A leucine exposed on a helix, with arginines beside it, marked the middle of the binding site on the MPN domain of lmo1549, a UPF0758 protein from Listeria monocytogenes serovar 1/2a. Variants of a 92-residue minibinder were compared at this site. All structures and outcomes here were computed, and none was measured experimentally.

Target sequence: VVRCPEDAVKLVMPELAFLFQEHFHCLFLNTKNQVIYRQTIFVGGLNASIVHPREVFRLALRKSAASIMCFHNHPSGDPTPSSEDLLVTKRLAEAGNIVGITLLDHIIIGKNKYISLKEKGYF

Starting binder: SNYYYGNYEPGVYALILAEKLELLRQFRPLHREFMRLIDGQESVDDAIPDDDLTPEEREHRRMIRRLLELLDQSGDLYIMMEEHEEYMRRNQ

Folding the sequences together gives this model.
Amino acid sequence: VVRCPEDAVKLVMPELAFLFQEHFHCLFLNTKNQVIYRQTIFVGGLNASIVHPREVFRLALRKSAASIMCFHNHPSGDPTPSSEDLLVTKRLAEAGNIVGITLLDHIIIGKNKYISLKEKGYF
Amino acid sequence: SNYYYGNYEPGVYALILAEKLELLRQFRPLHREFMRLIDGQESVDDAIPDDDLTPEEREHRRMIRRLLELLDQSGDLYIMMEEHEEYMRRNQ
């Protein structure tokens, strides 16, 4: 059960923290905030023109998810969000609100640290 | 950003947006009912053929297929709505 950003980070940090490329990774959760599916959506520099909200939410529907949580790692180790990170997040959040499958958070993974965009108020 | 306009006149764009909002109007109630019916159940493996499903599982898969159709037809509705509102502001 994911209750806070730290719960989610524990699940994904081991897989994402030391990768040499950026990975955009999604957790799909049920109404009880249990992770029912997870998948890396894209490998490479995060770009709003490449991450298509419809494809993310198509997968969410296929897996019967009530909500999603997304992550990406910065190989630099610095979890400070880029402008593209913020744009992708805004688009996913808006699409989620429209279709009724909430984006709970977007968490940027750095070296032994992370930034929750939700906790920081970016969306 | 103009990819949602394509070669459309602004009046045609507004009609397309209205059609997509109608699709969303169908989507939301169906999605709420689907989530209520599955009540935390795990999804059936997509690889299992419809003929091997129970009637209840088949109905759930039918609902998912309809939701996916509505999502596909709506396209990137959120972007179109945002661009339409911005267009209207600039042309007042």

That leucine, target L61, was covered by F27 from binder helix 1 and by L67, L68 and L71 from helix 2. Helix 1 also reached target I98 and the loop around target S64, while binder D72 formed a salt bridge with target R58. Each trial made replacements in the binder, starting from the best design so far.

Trial 1 combined R28->E in helix 1 with I79->L in helix 2, and predicted binding was far weaker. R28 had hydrogen-bonded to the backbone of target I98, whereas I79 had only grazed target R91. The variant could not be placed reliably. Glutamate cannot donate a hydrogen bond to a backbone carbonyl, a plausible cause, although the replacements were not tested separately.

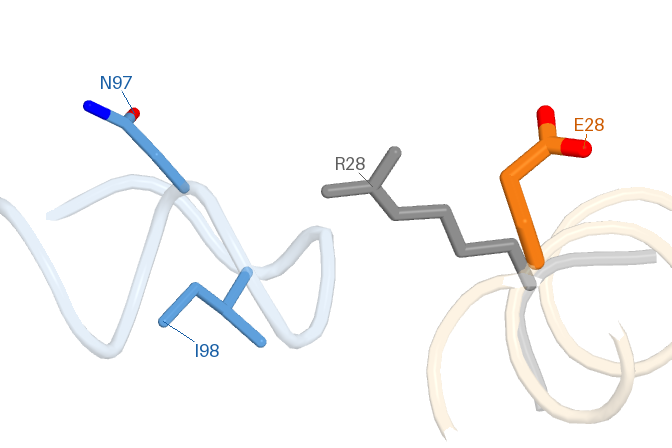
R28->E near target N97 and I98, with the old side chain gray, the new one orange and target residues blue. Dashes in these pictures mark polar contacts in a single prediction; the text counts only contacts that most of the models share.

Trial 2 made I64->L and I79->Y in helix 2, and predicted binding was improved. Both isoleucines had hardly reached the target. Now L64 rested against target L61 and R62, and Y79 against target R91, suggesting a better fit. Binder D39 also gained hydrogen bonds to target T31, while binder E82 lost its salt bridge to target K90. Both replacements were carried forward.

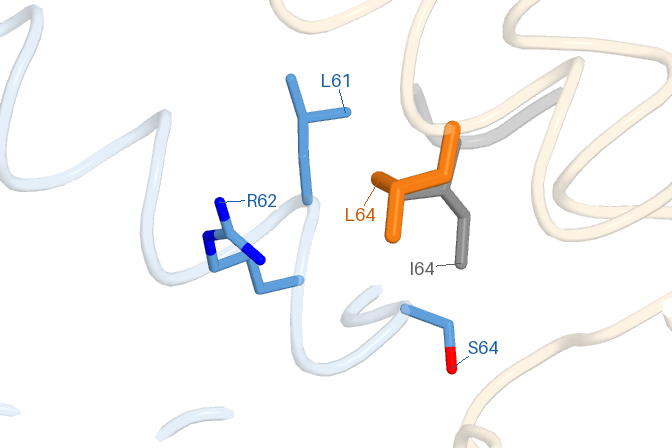
I64->L beside target L61, R62 and S64.

In trial 3, L77->D in helix 2 was computed to be highly unfavorable. The leucine had lain against target I98, and with aspartate no dependable binding arrangement emerged. A carboxylate next to isoleucine probably paid the cost of shedding water without finding a polar partner.

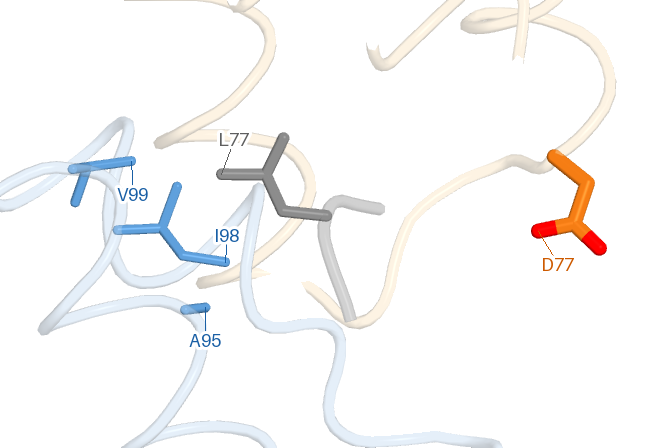
L77->D laid onto the earlier design's pose, with target A95, I98 and V99.

Trial 4, Y79->W, left predicted binding essentially unchanged. Tryptophan did not maintain the tyrosine's contact with target R91, which suggested that this contact contributed little. Y79 stayed.

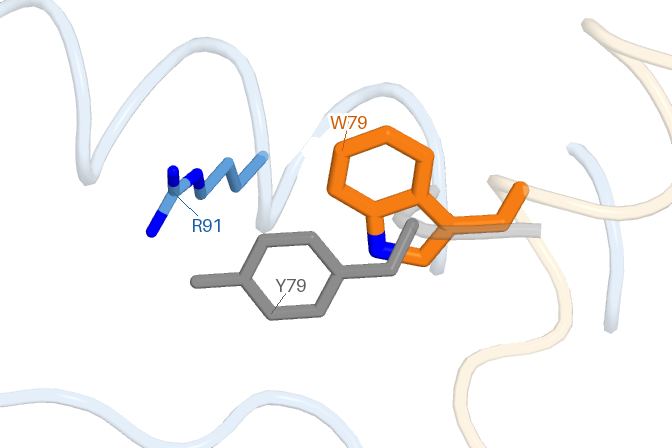
Y79->W with target R91.

With L68->Y in trial 5, predicted binding was greatly reduced. This helix 2 leucine had nestled among target R58, L61 and R62, and the variant's position on the target was uncertain. Arginine stems offer a nonpolar surface, but the space between them was presumably too tight for a long, rigid aromatic side chain.

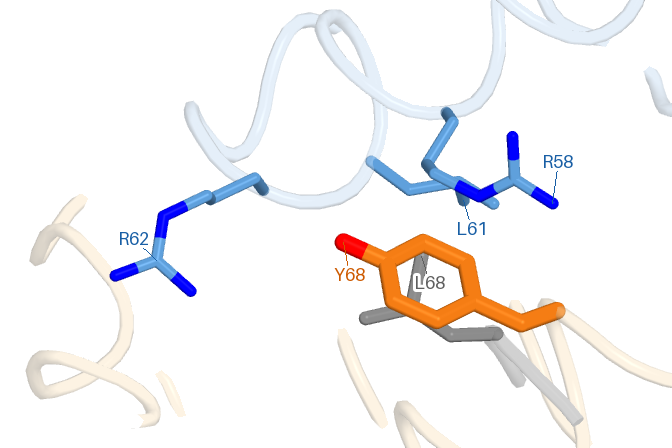
L68->Y among target R58, L61 and R62.

Trial 6 paired K20->F in helix 1 with G75->M in helix 2, and predicted binding was much stronger. K20 had made no lasting contact, and G75 had only brushed target R54. F20 now covered target I98, and M75 reached target A95. Binder L71 added contact with target V99, and salt bridges formed from binder E42 to target K63 and from binder D72 to target R54, though a few contacts elsewhere lapsed. Burial of more nonpolar surface probably helped, but neither replacement could be credited alone. Both were kept.

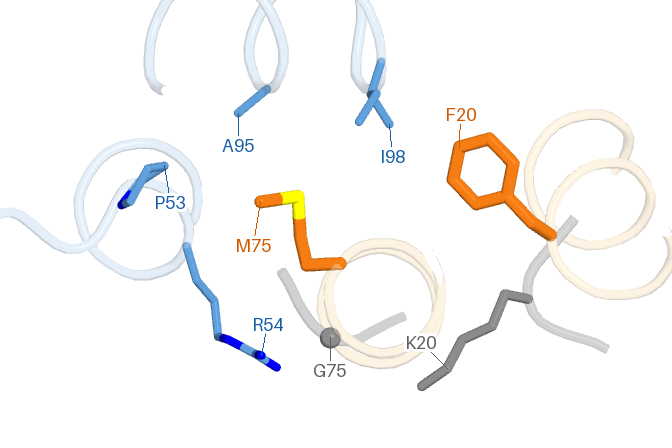
G75->M and K20->F with target P53, R54, A95 and I98.

Trial 7 introduced R28->N and L68->D, a pair computed to be strongly unfavorable. The short asparagine lost the arginine's hydrogen bonds to the backbone of target N97 and I98. D68 formed a salt bridge with target R58 but gave up the leucine's contact with target L61, and binder L24 and F34 lost their packing too. The new ion pair apparently could not repay these losses.

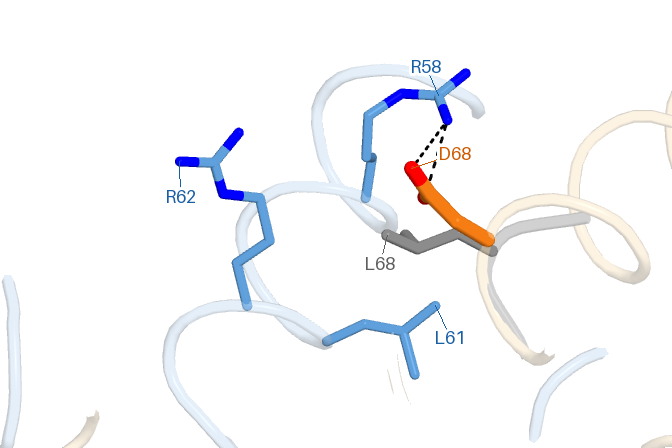
L68->D with target R58, L61 and R62.

In trial 8, L64->A and E82->D, both in helix 2, made predicted binding much weaker. Alanine no longer reached target L61 and R62. Shortening E82 took its negative charge away from target E94, which might have helped, but binder E42 also lost its salt bridge. Lost packing at position 64 was a likely contributor.

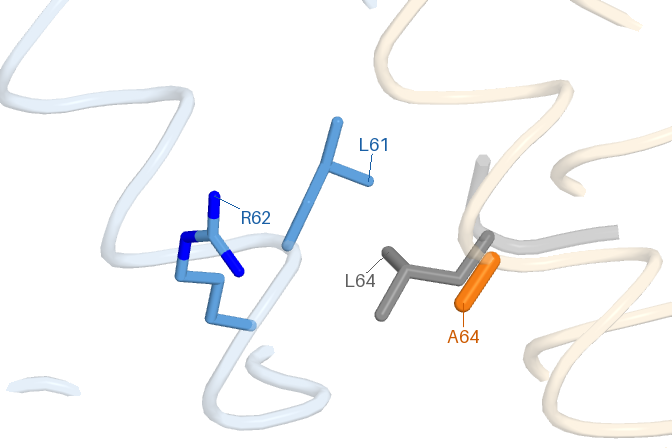
L64->A beside target L61 and R62.

Trial 9 joined L24->W in helix 1 to E82->Q, and predicted binding was reduced. Tryptophan kept the leucine's contact with target I98 and added target V99, while glutamine removed the like charge near target E94. However, binder R28 lost its hydrogen bonds to the target backbone, perhaps because the bulky ring, a helical turn away, crowded it.

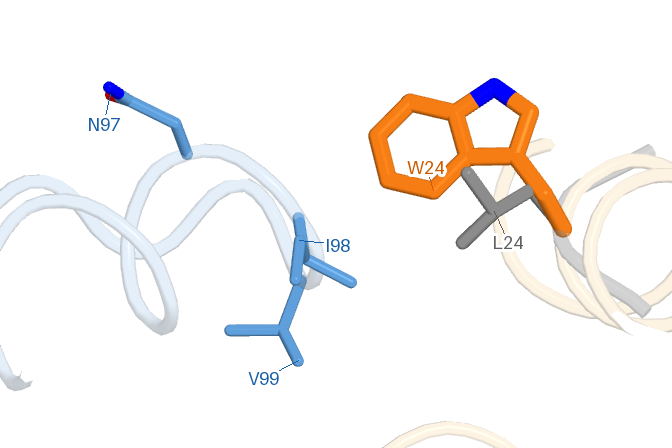
L24->W near target N97, I98 and V99.

I38->F, at the end of helix 1, was computed to be favorable in trial 10. Its own contacts did not explain this, since phenylalanine only skimmed target S64, where isoleucine had packed. The benefit may have been indirect: binder M35 gained contact with target A65, and binder D39 with target N30. F38 entered the best design so far.

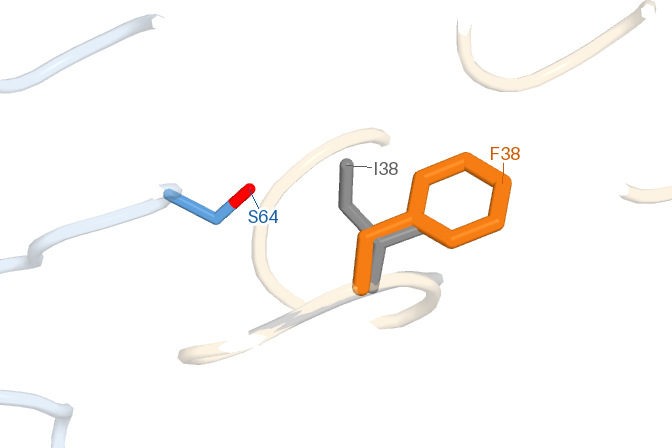
I38->F with target S64.

Trial 11 made D76->E in helix 2, and predicted binding was about the same. The salt bridges to target R54 from binder positions 76 and 72 both disappeared, suggesting that pairing with this arginine added little. D76 was retained.

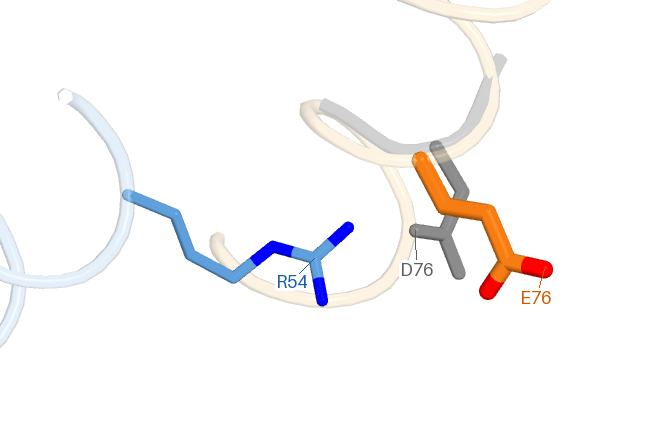
D76->E beside target R54.

Trial 12 repeated D76->E together with E42->Y, in the loop after helix 1, and predicted binding was effectively unchanged. Tyrosine traded the salt bridge with target K63 for packing on target I36 and Y37 and a hydrogen bond to the I36 backbone, while still touching K63. E76 did not hold target R54. Gains and losses may have cancelled, and neither replacement was kept.

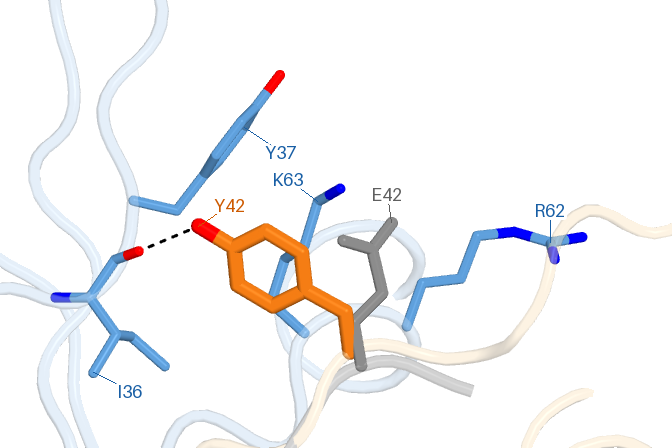
E42->Y with target I36, Y37, R62 and K63.

E42->D and L64->V, in trial 13, were computed to be roughly neutral. Aspartate preserved the salt bridge to target K63, and valine still touched target R62, though no longer target L61. Shorter side chains of similar chemistry seemed tolerable here, but the best design so far stood.

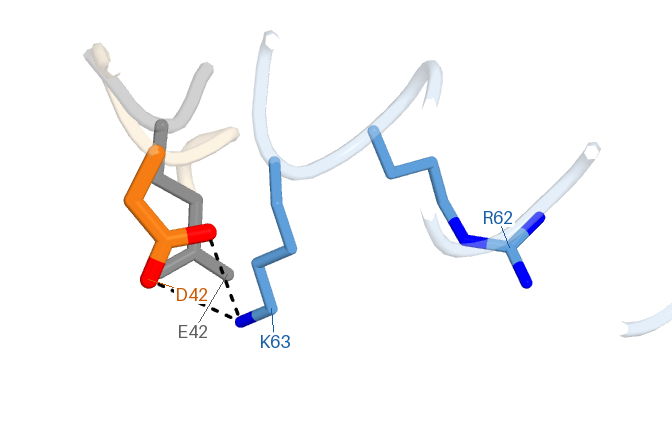
E42->D near target R62 and K63.

Trial 14 combined E42->Q with L71->P, and predicted binding was sharply reduced. L71 had sat against target F57, R58, L61 and V99, and the variant found no convincing placement. Proline was the likelier cause, because it removes much of that packing surface and disrupts a helix, whereas losing the charge at position 42 had been tolerated in trial 12.

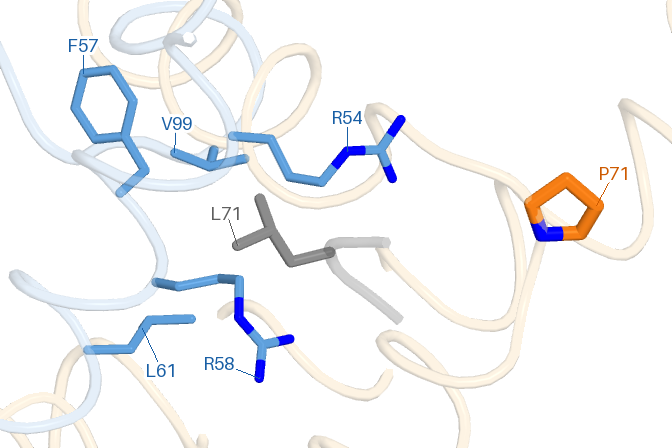
L71->P laid onto the earlier design's pose, with target R54, F57, R58, L61 and V99.

In trial 15, F34->R and M35->S in helix 1 gave far weaker predicted binding. F34 had leaned on target S64, and M35 on target S64, A65 and A66. No reliable complex was obtained. These small target residues probably needed large nonpolar partners, although the share of each replacement remained unknown.

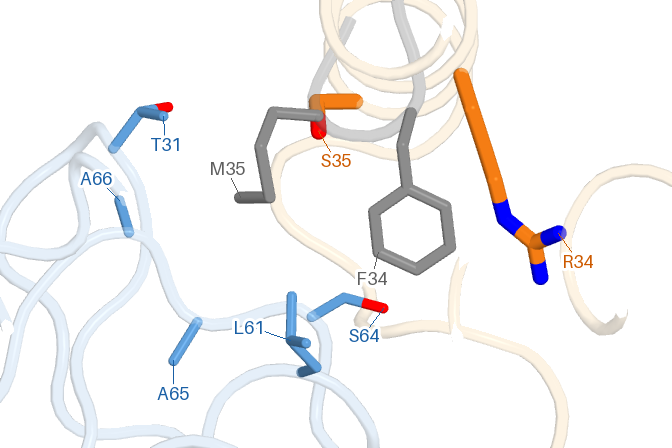
M35->S and F34->R laid onto the earlier design's pose, with target T31, L61, S64, A65 and A66.

Trial 16 tested E42->K with L64->A, which was computed to be unfavorable. Lysine replaced the salt bridge with a positive charge at the fringe of target R62 and K63, and alanine again lost hold of target L61 and R62. Both trials containing L64->A had weaker predicted binding, which implicated the alanine without isolating it.

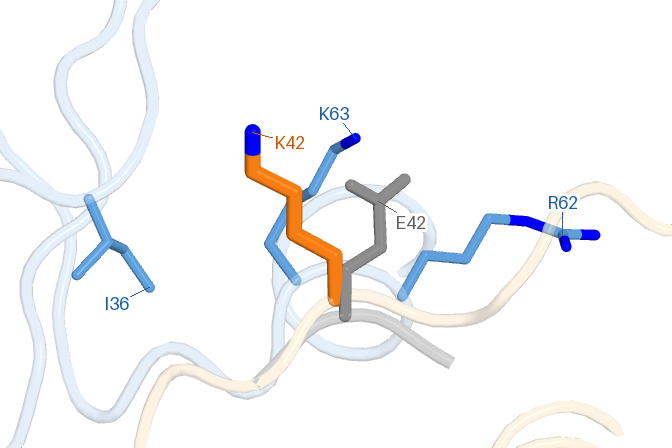
E42->K with target I36, R62 and K63.

After A47->E in trial 17, predicted binding was practically unchanged. Neither side chain at this loop position engaged the target consistently, so the added charge probably faced solvent. A47 remained.

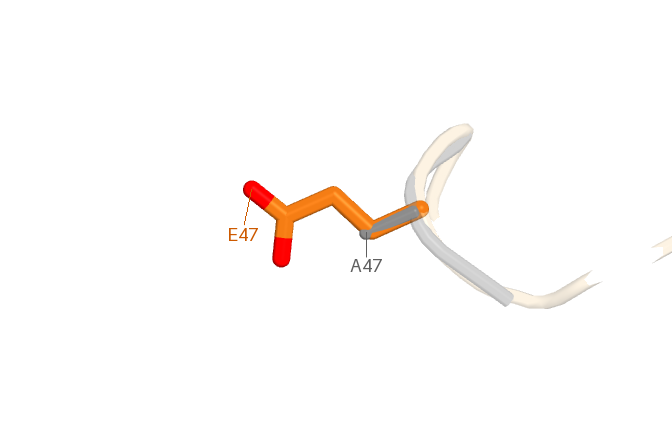
A47->E, with no target residue close enough to be drawn.

Trial 18 made Q41->Y in the loop and M75->K in helix 2, and predicted binding was greatly reduced. Position 41 kept its hydrogen bond to target S64, which used the binder's backbone. Lysine, however, lost the methionine's packing on target R54 and A95, and binder F20 and E42 lost their contacts as well. A positive charge between an arginine and a nonpolar patch seemed the more probable cause.

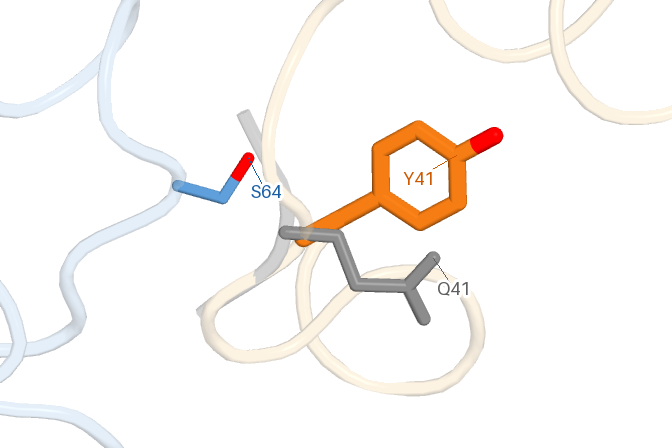
Q41->Y beside target S64.

In trial 19, the loop replacement D39->S weakened predicted binding. Aspartate had fitted against target N30 and T31 and hydrogen-bonded to both the backbone and the side chain of T31. Serine, shorter and uncharged, made only glancing contact, and a new hydrogen bond from the backbone of binder F38 to target S64 apparently did not compensate.

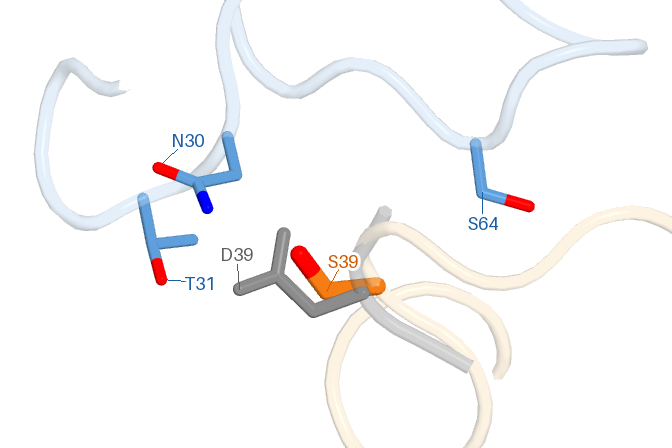
D39->S with target N30, T31 and S64.

The best design overall came from trial 10 and carried K20->F, I38->F, I64->L, G75->M and I79->Y. Its interface was modelled with confidence, and its predicted binding was far stronger than that of the starting binder.

Final binder: SNYYYGNYEPGVYALILAEFLELLRQFRPLHREFMRLFDGQESVDDAIPDDDLTPEEREHRRMLRRLLELLDQSMDLYYMMEEHEEYMRRNQ

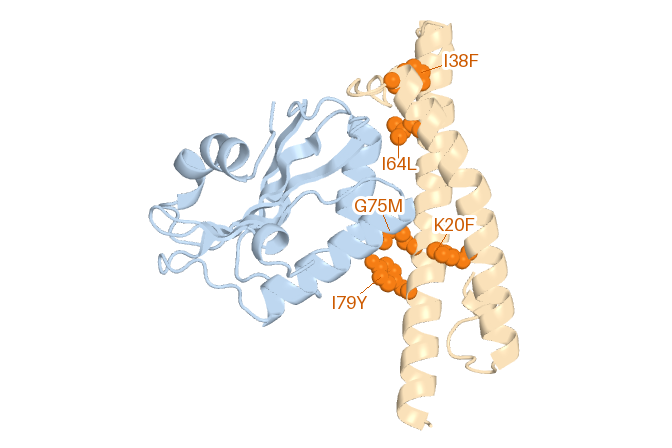
The whole final complex, with the target pale blue, the binder pale orange and side chains that differ from the start as orange spheres.

The predictions favored a broad nonpolar face on the binder: leucines at 64, 68 and 71 around target L61; F20, M75 and L77 toward target A95 and I98; and F34, M35 and F38 by the target S64 loop. Among polar side chains, they favored a long hydrogen-bond donor, binder R28, for the backbone of target N97 and I98, and an acceptor, binder D39, for target T31. Several of these preferences rested on paired replacements. Binder positions 42, 47, 76 and 79 appeared more forgiving. The changes to avoid were charges on the nonpolar face, even when they offered a salt bridge, along with tyrosine at 68, serine at 39 and, probably, tryptophan at 24, alanine at 64 and proline within helix 2.